Side-chain replacements in a nanobody against a BolA family regulator

The target is a BolA family transcriptional regulator from Enterobacterales: MKNSEIQKLLMTSLPLDKVYVDSDDNHHFKIVAIGEIFNKLNYVQKQQLIYQPLAKYISDQTIHAVSIKTYTPKEWSYNKKLM

The starting nanobody, numbered sequentially rather than by an antibody scheme, is: QVQLVESGGGSVQAGGSLRLSCAASGNTFGIFLLGWFRQAPGKEREGVAALLLLIGYPYYADSVKGRFTVSLDNAKNTVYLQMNSLKPEDTALYYCAAVEFPDFGGPLSPLAYDYWGQGTQVTVSA

Here is the predicted structure of the unmutated complex.
Amino acid sequence: MKNSEIQKLLMTSLPLDKVYVDSDDNHHFKIVAIGEIFNKLNYVQKQQLIYQPLAKYISDQTIHAVSIKTYTPKEWSYNKKLM
Amino acid sequence: QVQLVESGGGSVQAGGSLRLSCAASGNTFGIFLLGWFRQAPGKEREGVAALLLLIGYPYYADSVKGRFTVSLDNAKNTVYLQMNSLKPEDTALYYCAAVEFPDFGGPLSPLAYDYWGQGTQVTVSA
């Protein structure tokens, strides 16, 4: 599965501001999701929200594993400033 | 294997209100989106409202924003569409729809949904 396909799926399916996807092998993906919605969610809910649209592809082994990091736009802006 | 049953349709004068219900049964645990669609005679089916069930996030078509509210009763596996300030243009057959595994369709696209109810008629007279 391509990085752009995962990005499009997540951006289409969820109320997110931005998604970054990176993979060295097209099977293990690092996902960064940015959205105001994360202000209202606990850690488990944040993980579940991103995982749920991907669950079918993980189950059929199109995706082998994902690493999920979530940020509000404010958290992401602060993160960029420190870079 | 999700079954959806709509109810609450009827006739009402313009400016009135109705509440539609969509009762979901079967394997409802994994439902990602539950949506409301409508189809008037001679028109394509269009998205009205949807609910992202995990977090209760609502989506609305521009034509109904501020007039319609979607909500969930988890205990009854029932989603409601509260329709206020009804207009003759809201006259249509209203469908409930659900999907477990979204693809590249959006929450208000009929193509994004796999399970459909049979519909309930809403008629708004001038």

All structures and binding effects described here come from computation, and none has been measured.

Step 1 applies F32Y/F104D to the starting design, the first reference. Binder F32 in CDR1 rests against target S13, L14, Q52 and P53, while F104 in CDR3 covers target E5, K8 and L9. The variant is predicted to bind far worse. Y32 hydrogen-bonds to the target's L49 backbone but leaves S13 and L14, and D104 forms a salt bridge with K8. The new polar bonds probably fail to repay the lost packing and the cost of shedding water.

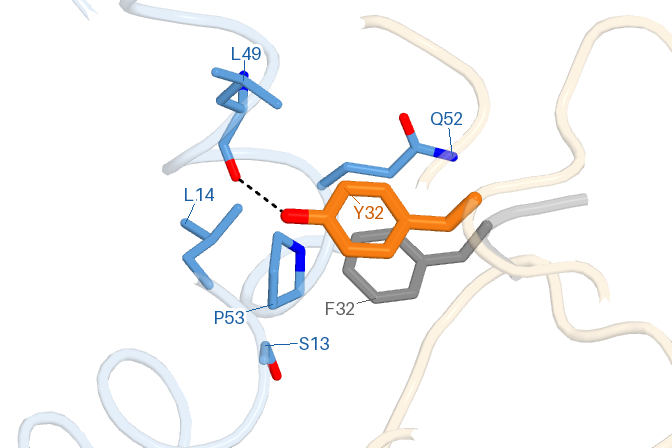
F32Y near target S13, L14, L49, Q52 and P53, with the old side chain gray, the new one orange and target residues blue. The close-ups each come from a single predicted structure, whose polar contacts are dashed; the description keeps to bonds found in a majority of the models.

Step 2 is I55L/G106Y. In CDR2, I55 meets a hydrophobic patch of target I37, L41 and L49; G106 in CDR3 grazes target T12. This is a much poorer predicted binder, with no reliable placement on the target. Leucine's different branching may fit the patch badly, or tyrosine may crowd the loop.

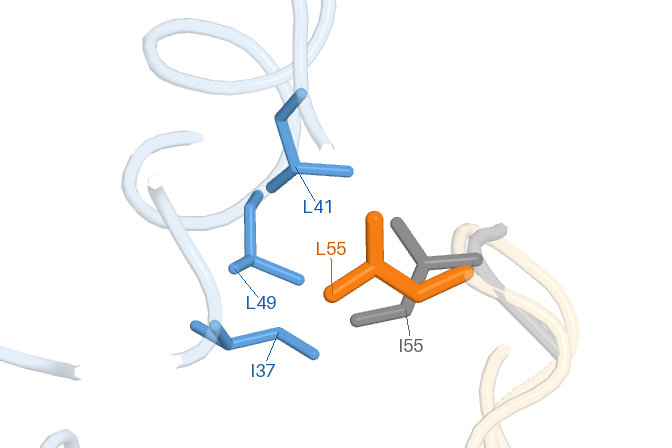
I55L, laid onto the reference pose, with target I37, L41 and L49.

Step 3 makes three CDR2 replacements, L54I/I55S/Y59Q. Binder L54 leans on target Q48 and L49, I55 covers the hydrophobic patch, and Y59 skims target S13, L14 and P15. The set is computed to be strongly unfavorable, and its position is uncertain. Small, polar serine plausibly leaves the patch uncovered, though the other replacements may contribute.

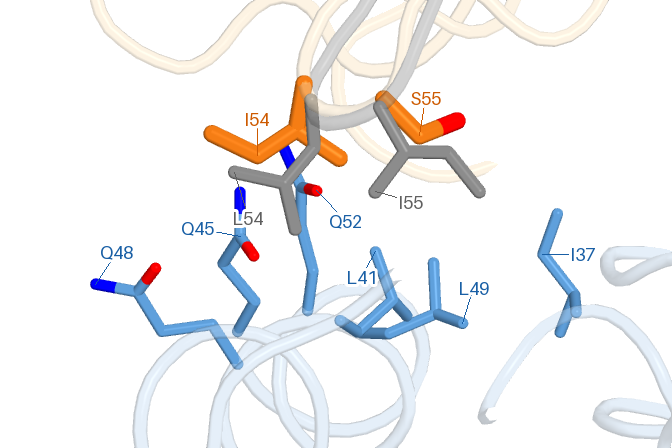
L54I/I55S, laid onto the reference pose, near target I37, L41, Q48 and L49.

Step 4 tries L52R/G106M. L52 in CDR2 lightly touches target L14, P15 and L49, and G106 lies near T12. The pair ranks far worse and yields no dependable complex. A charge beside these nonpolar residues would be costly, and methionine may need more room than position 106 offers.

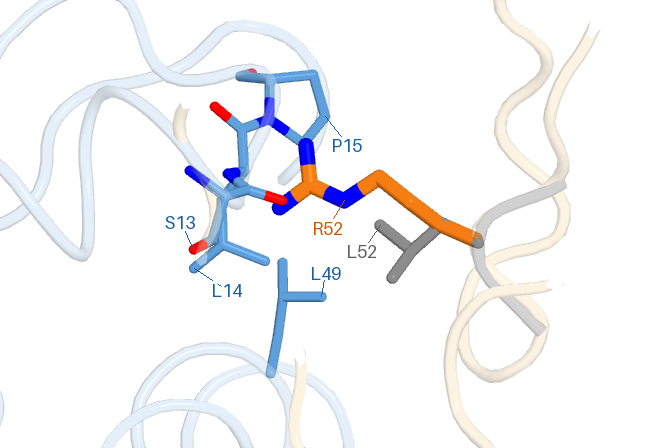
L52R, laid onto the reference pose, with target S13, L14, P15 and L49.

In step 5, F104G/G105S removes the ring lying on target E5, K8 and L9 and alters a glycine that brushes T12. The change is predicted to improve binding and becomes the reference. The G104 backbone hydrogen-bonds to target T12, while S105 makes no lasting contact. The loop may settle more easily without the ring, but neither replacement is tested alone.

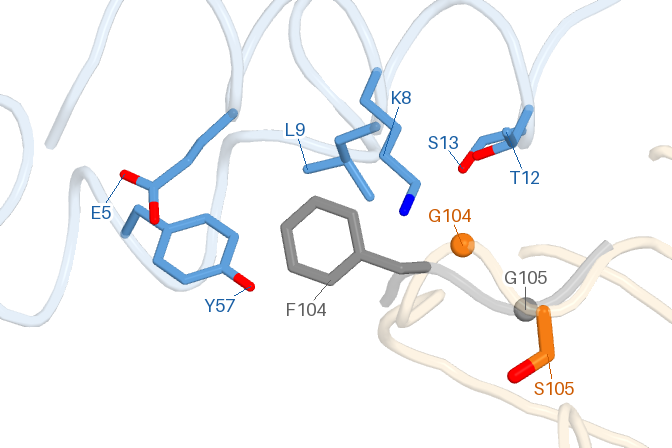
F104G/G105S beside target E5, K8, L9 and T12.

Step 6 combines L52Q/L54H/F101W. Binder L52 now sits against target L14 and P15, L54 against Q48 and L49, and F101 in CDR3 against K56. Predicted binding is much worse, and no convincing arrangement emerges. Making both leucines polar may weaken the CDR2 surface, and tryptophan may be too bulky.

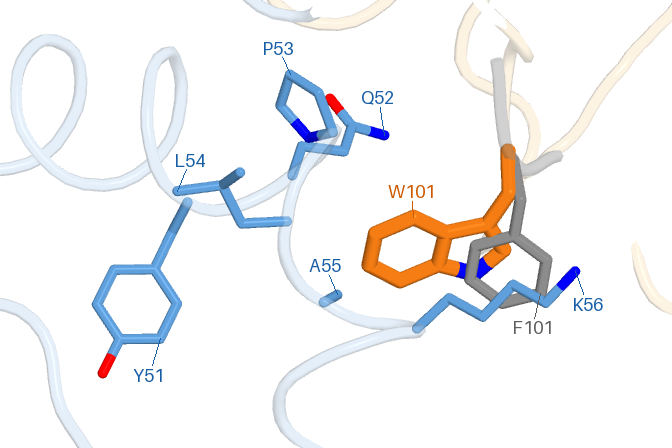
F101W, laid onto the reference pose, near target Q52, P53 and K56.

Step 7 introduces G30S/L53A/G104L. G30 in CDR1 grazes target Q52, L53 in CDR2 has no steady contact, and G104 holds the backbone bond to T12. The variant ranks about level with the reference, which stays. L104 trades that bond for packing against target K8 and L9, perhaps an even exchange, and binder I31 gains a backbone hydrogen bond to Q52.

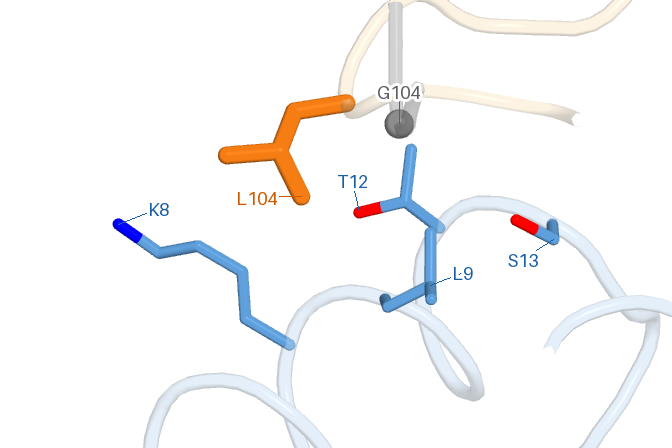
G104L with target K8, L9, T12 and S13.

Step 8, I55A/P102F/G104S, alters the isoleucine on the hydrophobic patch, a CDR3 proline resting on target S13 and P53, and the glycine bonded to T12. It is predicted to impair binding severely. A55 reaches only I37, F102 keeps only S13, and S104 loses the bond. Binder F101 also leaves K56, and F32 leaves S13, suggesting a broadly loosened fit.

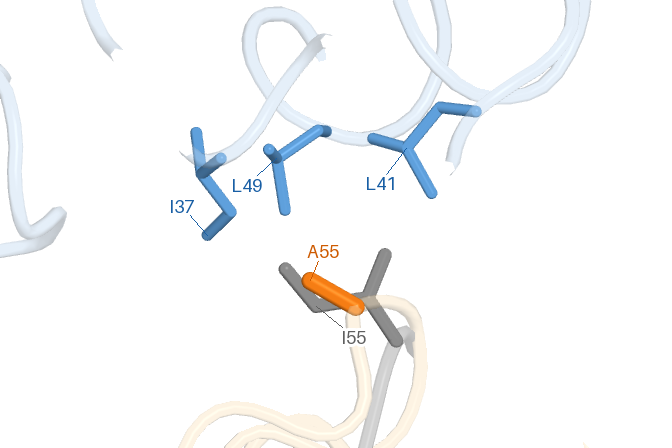
I55A with target I37, L41 and L49.

Step 9 brings I55D/Y57H/D103Y. Besides I55 on its patch, this involves binder Y57 in CDR2, lying on target P15 and I37, and D103 in CDR3, just reaching target L9. The result ranks far worse, without a trustworthy binding position. Burying aspartate among hydrophobic side chains is a likely cause, though it is not isolated.

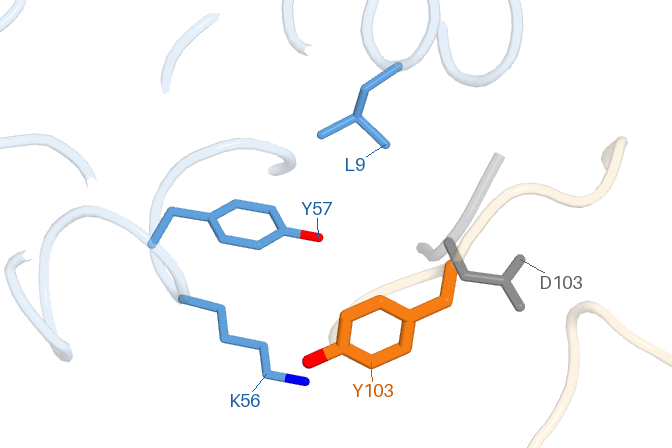
D103Y, laid onto the reference pose, with target L9, K56 and Y57.

Step 10 is I31N/G106K, at residues only marginally touching target Q52 and T12, respectively. The pair is computed to be highly unfavorable, and the nanobody cannot be placed reliably. Such light contacts explain little; I31 may support CDR1, or a long side chain at 106 may disturb CDR3.

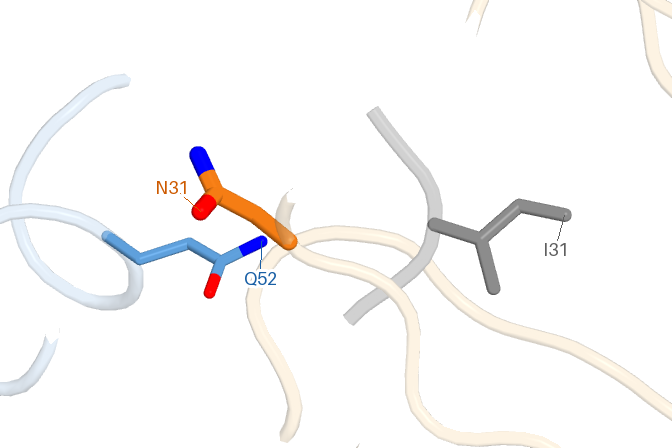
I31N, laid onto the reference pose, beside target Q52.

In step 11, L54N/F101A shrinks the leucine on target Q48 and L49 and the ring on K56. The variant is a far poorer predicted binder. N54 hydrogen-bonds to target Q52 instead of its former partners, and A101 still touches K56. One hydrogen bond seems a poor substitute for the lost nonpolar surface.

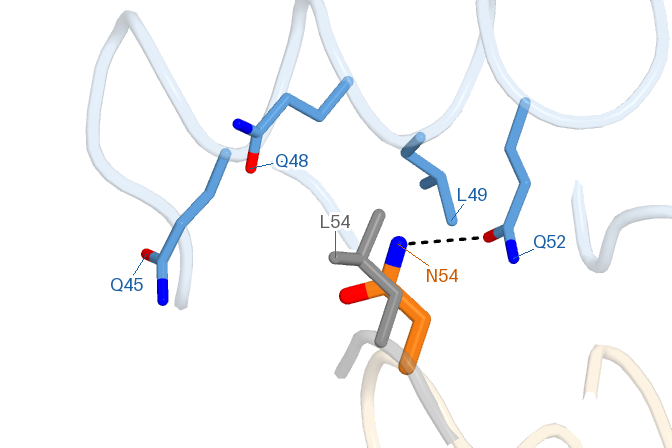
L54N among target Q45, Q48, L49 and Q52.

Step 12 tests G30Y/Y59F, where the glycine skims target Q52 and the tyrosine skims S13, L14 and P15. Predicted binding is essentially unchanged, so the reference stands. Y30 remains peripheral, and F59 settles against P15 as binder L52 loses it, so the packing may simply change hands.

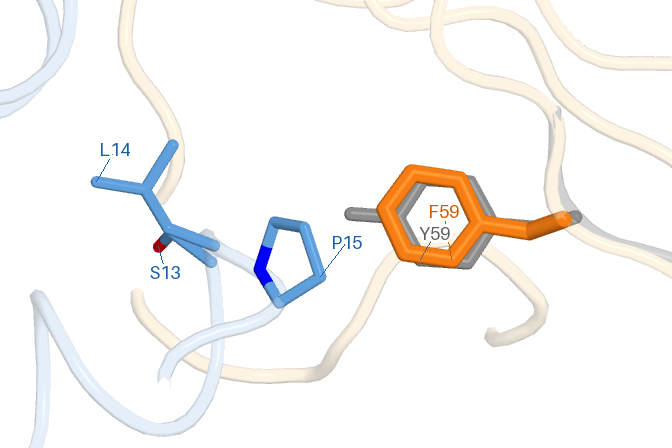
Y59F with target S13, L14 and P15.

Step 13 makes L33R/D103N. L33 in CDR1 has no lasting target contact, and D103 brushes L9. This is a better predicted binder and takes over as the reference. R33 only grazes target S13 and N103 still brushes L9, so the contacts do not explain the gain. An effect on loop conformation is possible.

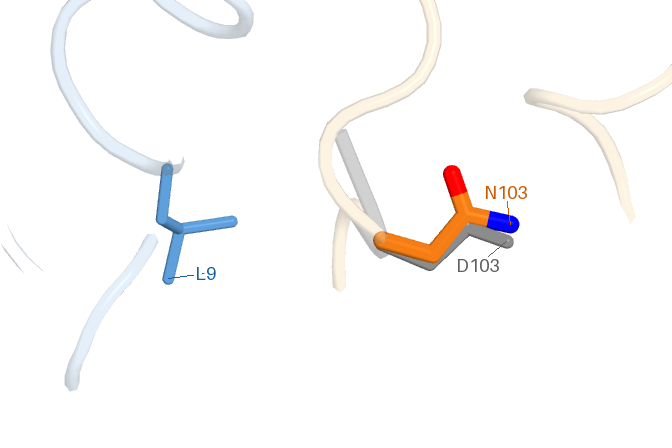
D103N beside target L9.

Step 14 applies G30S/E100I/G104L. Neither G30 nor CDR3's E100 steadily touches the target here, while G104 bonds to T12. The set is computed to be favorable and is carried forward. L104 lies against target K8 and L9, and S30 and I100 make no steady contact. Because G30S and G104L appeared in the neutral step 7, E100I may be helping indirectly, but that step also differed at other positions.

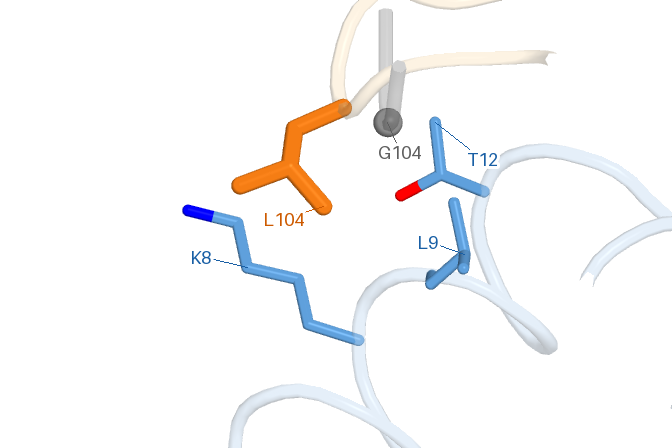
G104L with target K8, L9 and T12.

Step 15, F101W/P102I, changes the ring on target K56 and the proline on S13 and P53. It is predicted to bind much worse. Those contacts all survive and I102 adds target L9, so the contacts give no explanation. Proline's rigidity may matter for CDR3, or tryptophan may fit poorly.

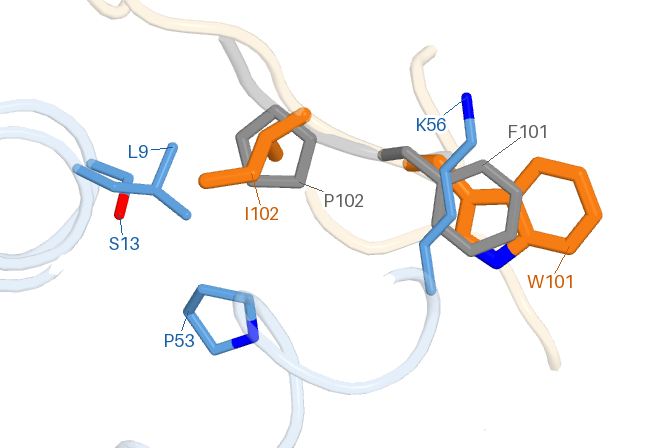
F101W/P102I with target L9, S13, P53 and K56.

Step 16 combines F32Y/Y59W/P107S. F32 contacts target S13, L14, Q52 and P53, Y59 skims S13 through P15, and P107 in CDR3 grazes T12. The variant ranks worse. Y32 hydrogen-bonds to the S13 backbone, but both it and binder L52 lose L14; W59 stays marginal and S107 has no steady contact. As in step 1, the added hydroxyl may pull the ring away from L14.

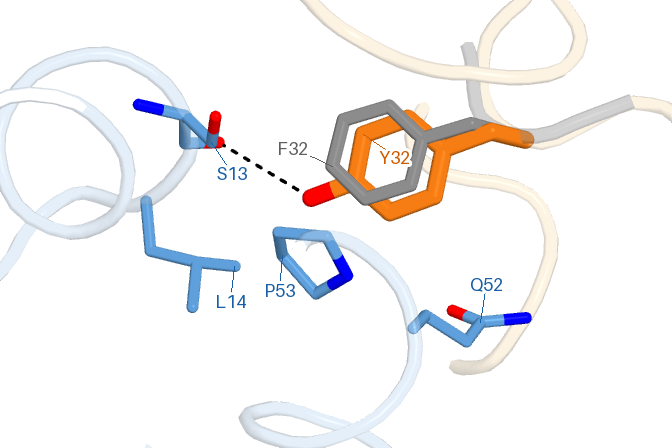
F32Y with target S13, L14, Q52 and P53.

Step 17 is G106A/P107L, replacing two residues that lightly touch target T12. The pair is predicted to impair binding greatly. A106 loses its slight contact, L107 stays marginal, and binder R33 gains a hydrogen bond to the S13 backbone. The contacts hardly account for this; glycine and proline allow distinctive backbone shapes that the loop may need.

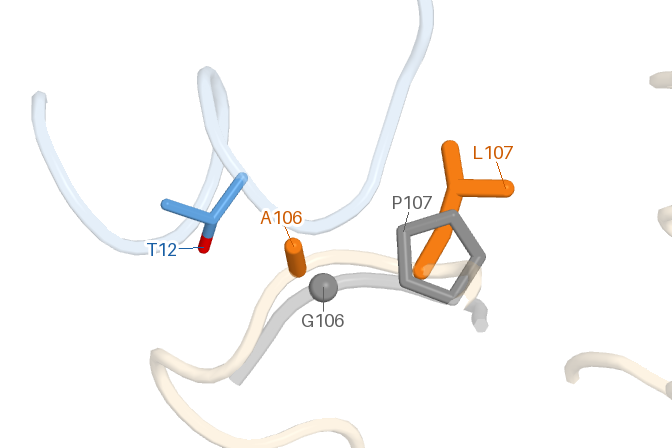
G106A/P107L beside target T12.

In step 18, L104G/S105L changes the leucine on target K8 and L9 and a serine brushing T12. The effect is computed to be about neutral, and the reference is kept. G104 recovers its backbone bond to T12 while L105 stays peripheral, again suggesting that leucine and glycine offer comparable alternatives at 104.

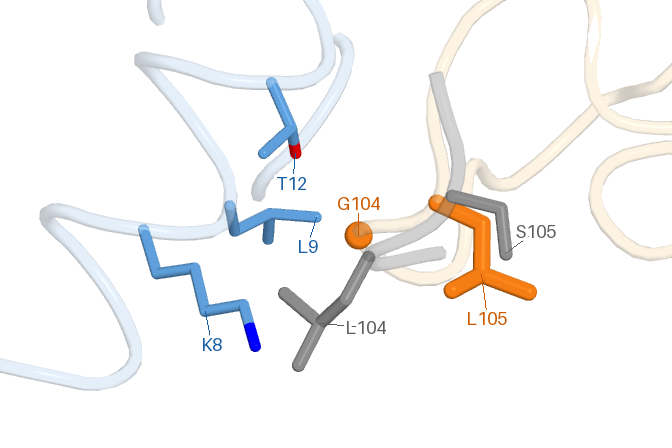
L104G/S105L with target K8, L9 and T12.

Step 19 tries N103V/G106A, where N103 grazes target L9 and T12 and G106 grazes T12. It ranks about the same and is not adopted. Both new residues touch the target only lightly. Alanine thus seems tolerable at 106, which points toward P107L as the problem in step 17.

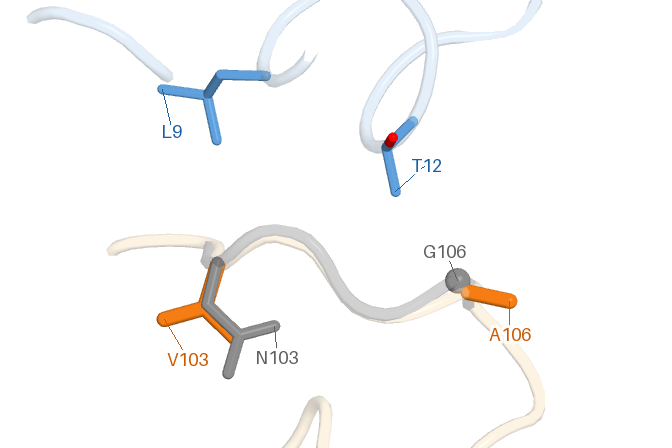
N103V/G106A near target L9 and T12.

The best design comes from step 14 and carries G30S/L33R/E100I/D103N/F104L/G105S. It has a confidently modelled interface and is predicted to bind far better than the start: QVQLVESGGGSVQAGGSLRLSCAASGNTFSIFRLGWFRQAPGKEREGVAALLLLIGYPYYADSVKGRFTVSLDNAKNTVYLQMNSLKPEDTALYYCAAVIFPNLSGPLSPLAYDYWGQGTQVTVSA

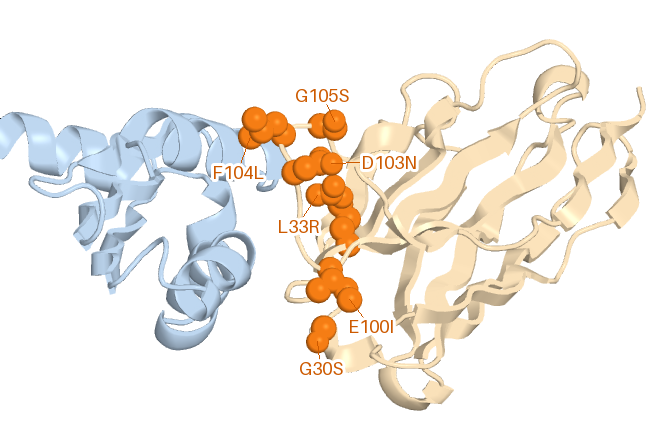
The final complex, with the target pale blue, the binder pale orange and side chains that differ from the start as orange spheres.

Against this target, the predictions favor a largely nonpolar binding surface. Binder F32 supplies a plain aromatic ring against target S13, L14, Q52 and P53. In CDR2, aliphatic L52 covers target L14 and P15, L54 covers Q48 and L49, and I55 covers I37, L41 and L49, while aromatic Y57 meets P15 and I37. In CDR3, the predictions favor phenylalanine at 101 against target K56, proline at 102 against S13 and P53, and either leucine at 104 against K8 and L9 or glycine bonding to T12.

Every variant altering binder positions 32, 52, 54, 55, 57, 101 or 102 ranks worse, although always with other replacements present. The predictions therefore argue against trading this packing for hydrogen bonds or charges, and against putting large side chains at 106 or removing P107. The computed gains come from combinations at the margins of the interface, at positions 30, 33, 100 and 103 to 105, with the central contacts left intact.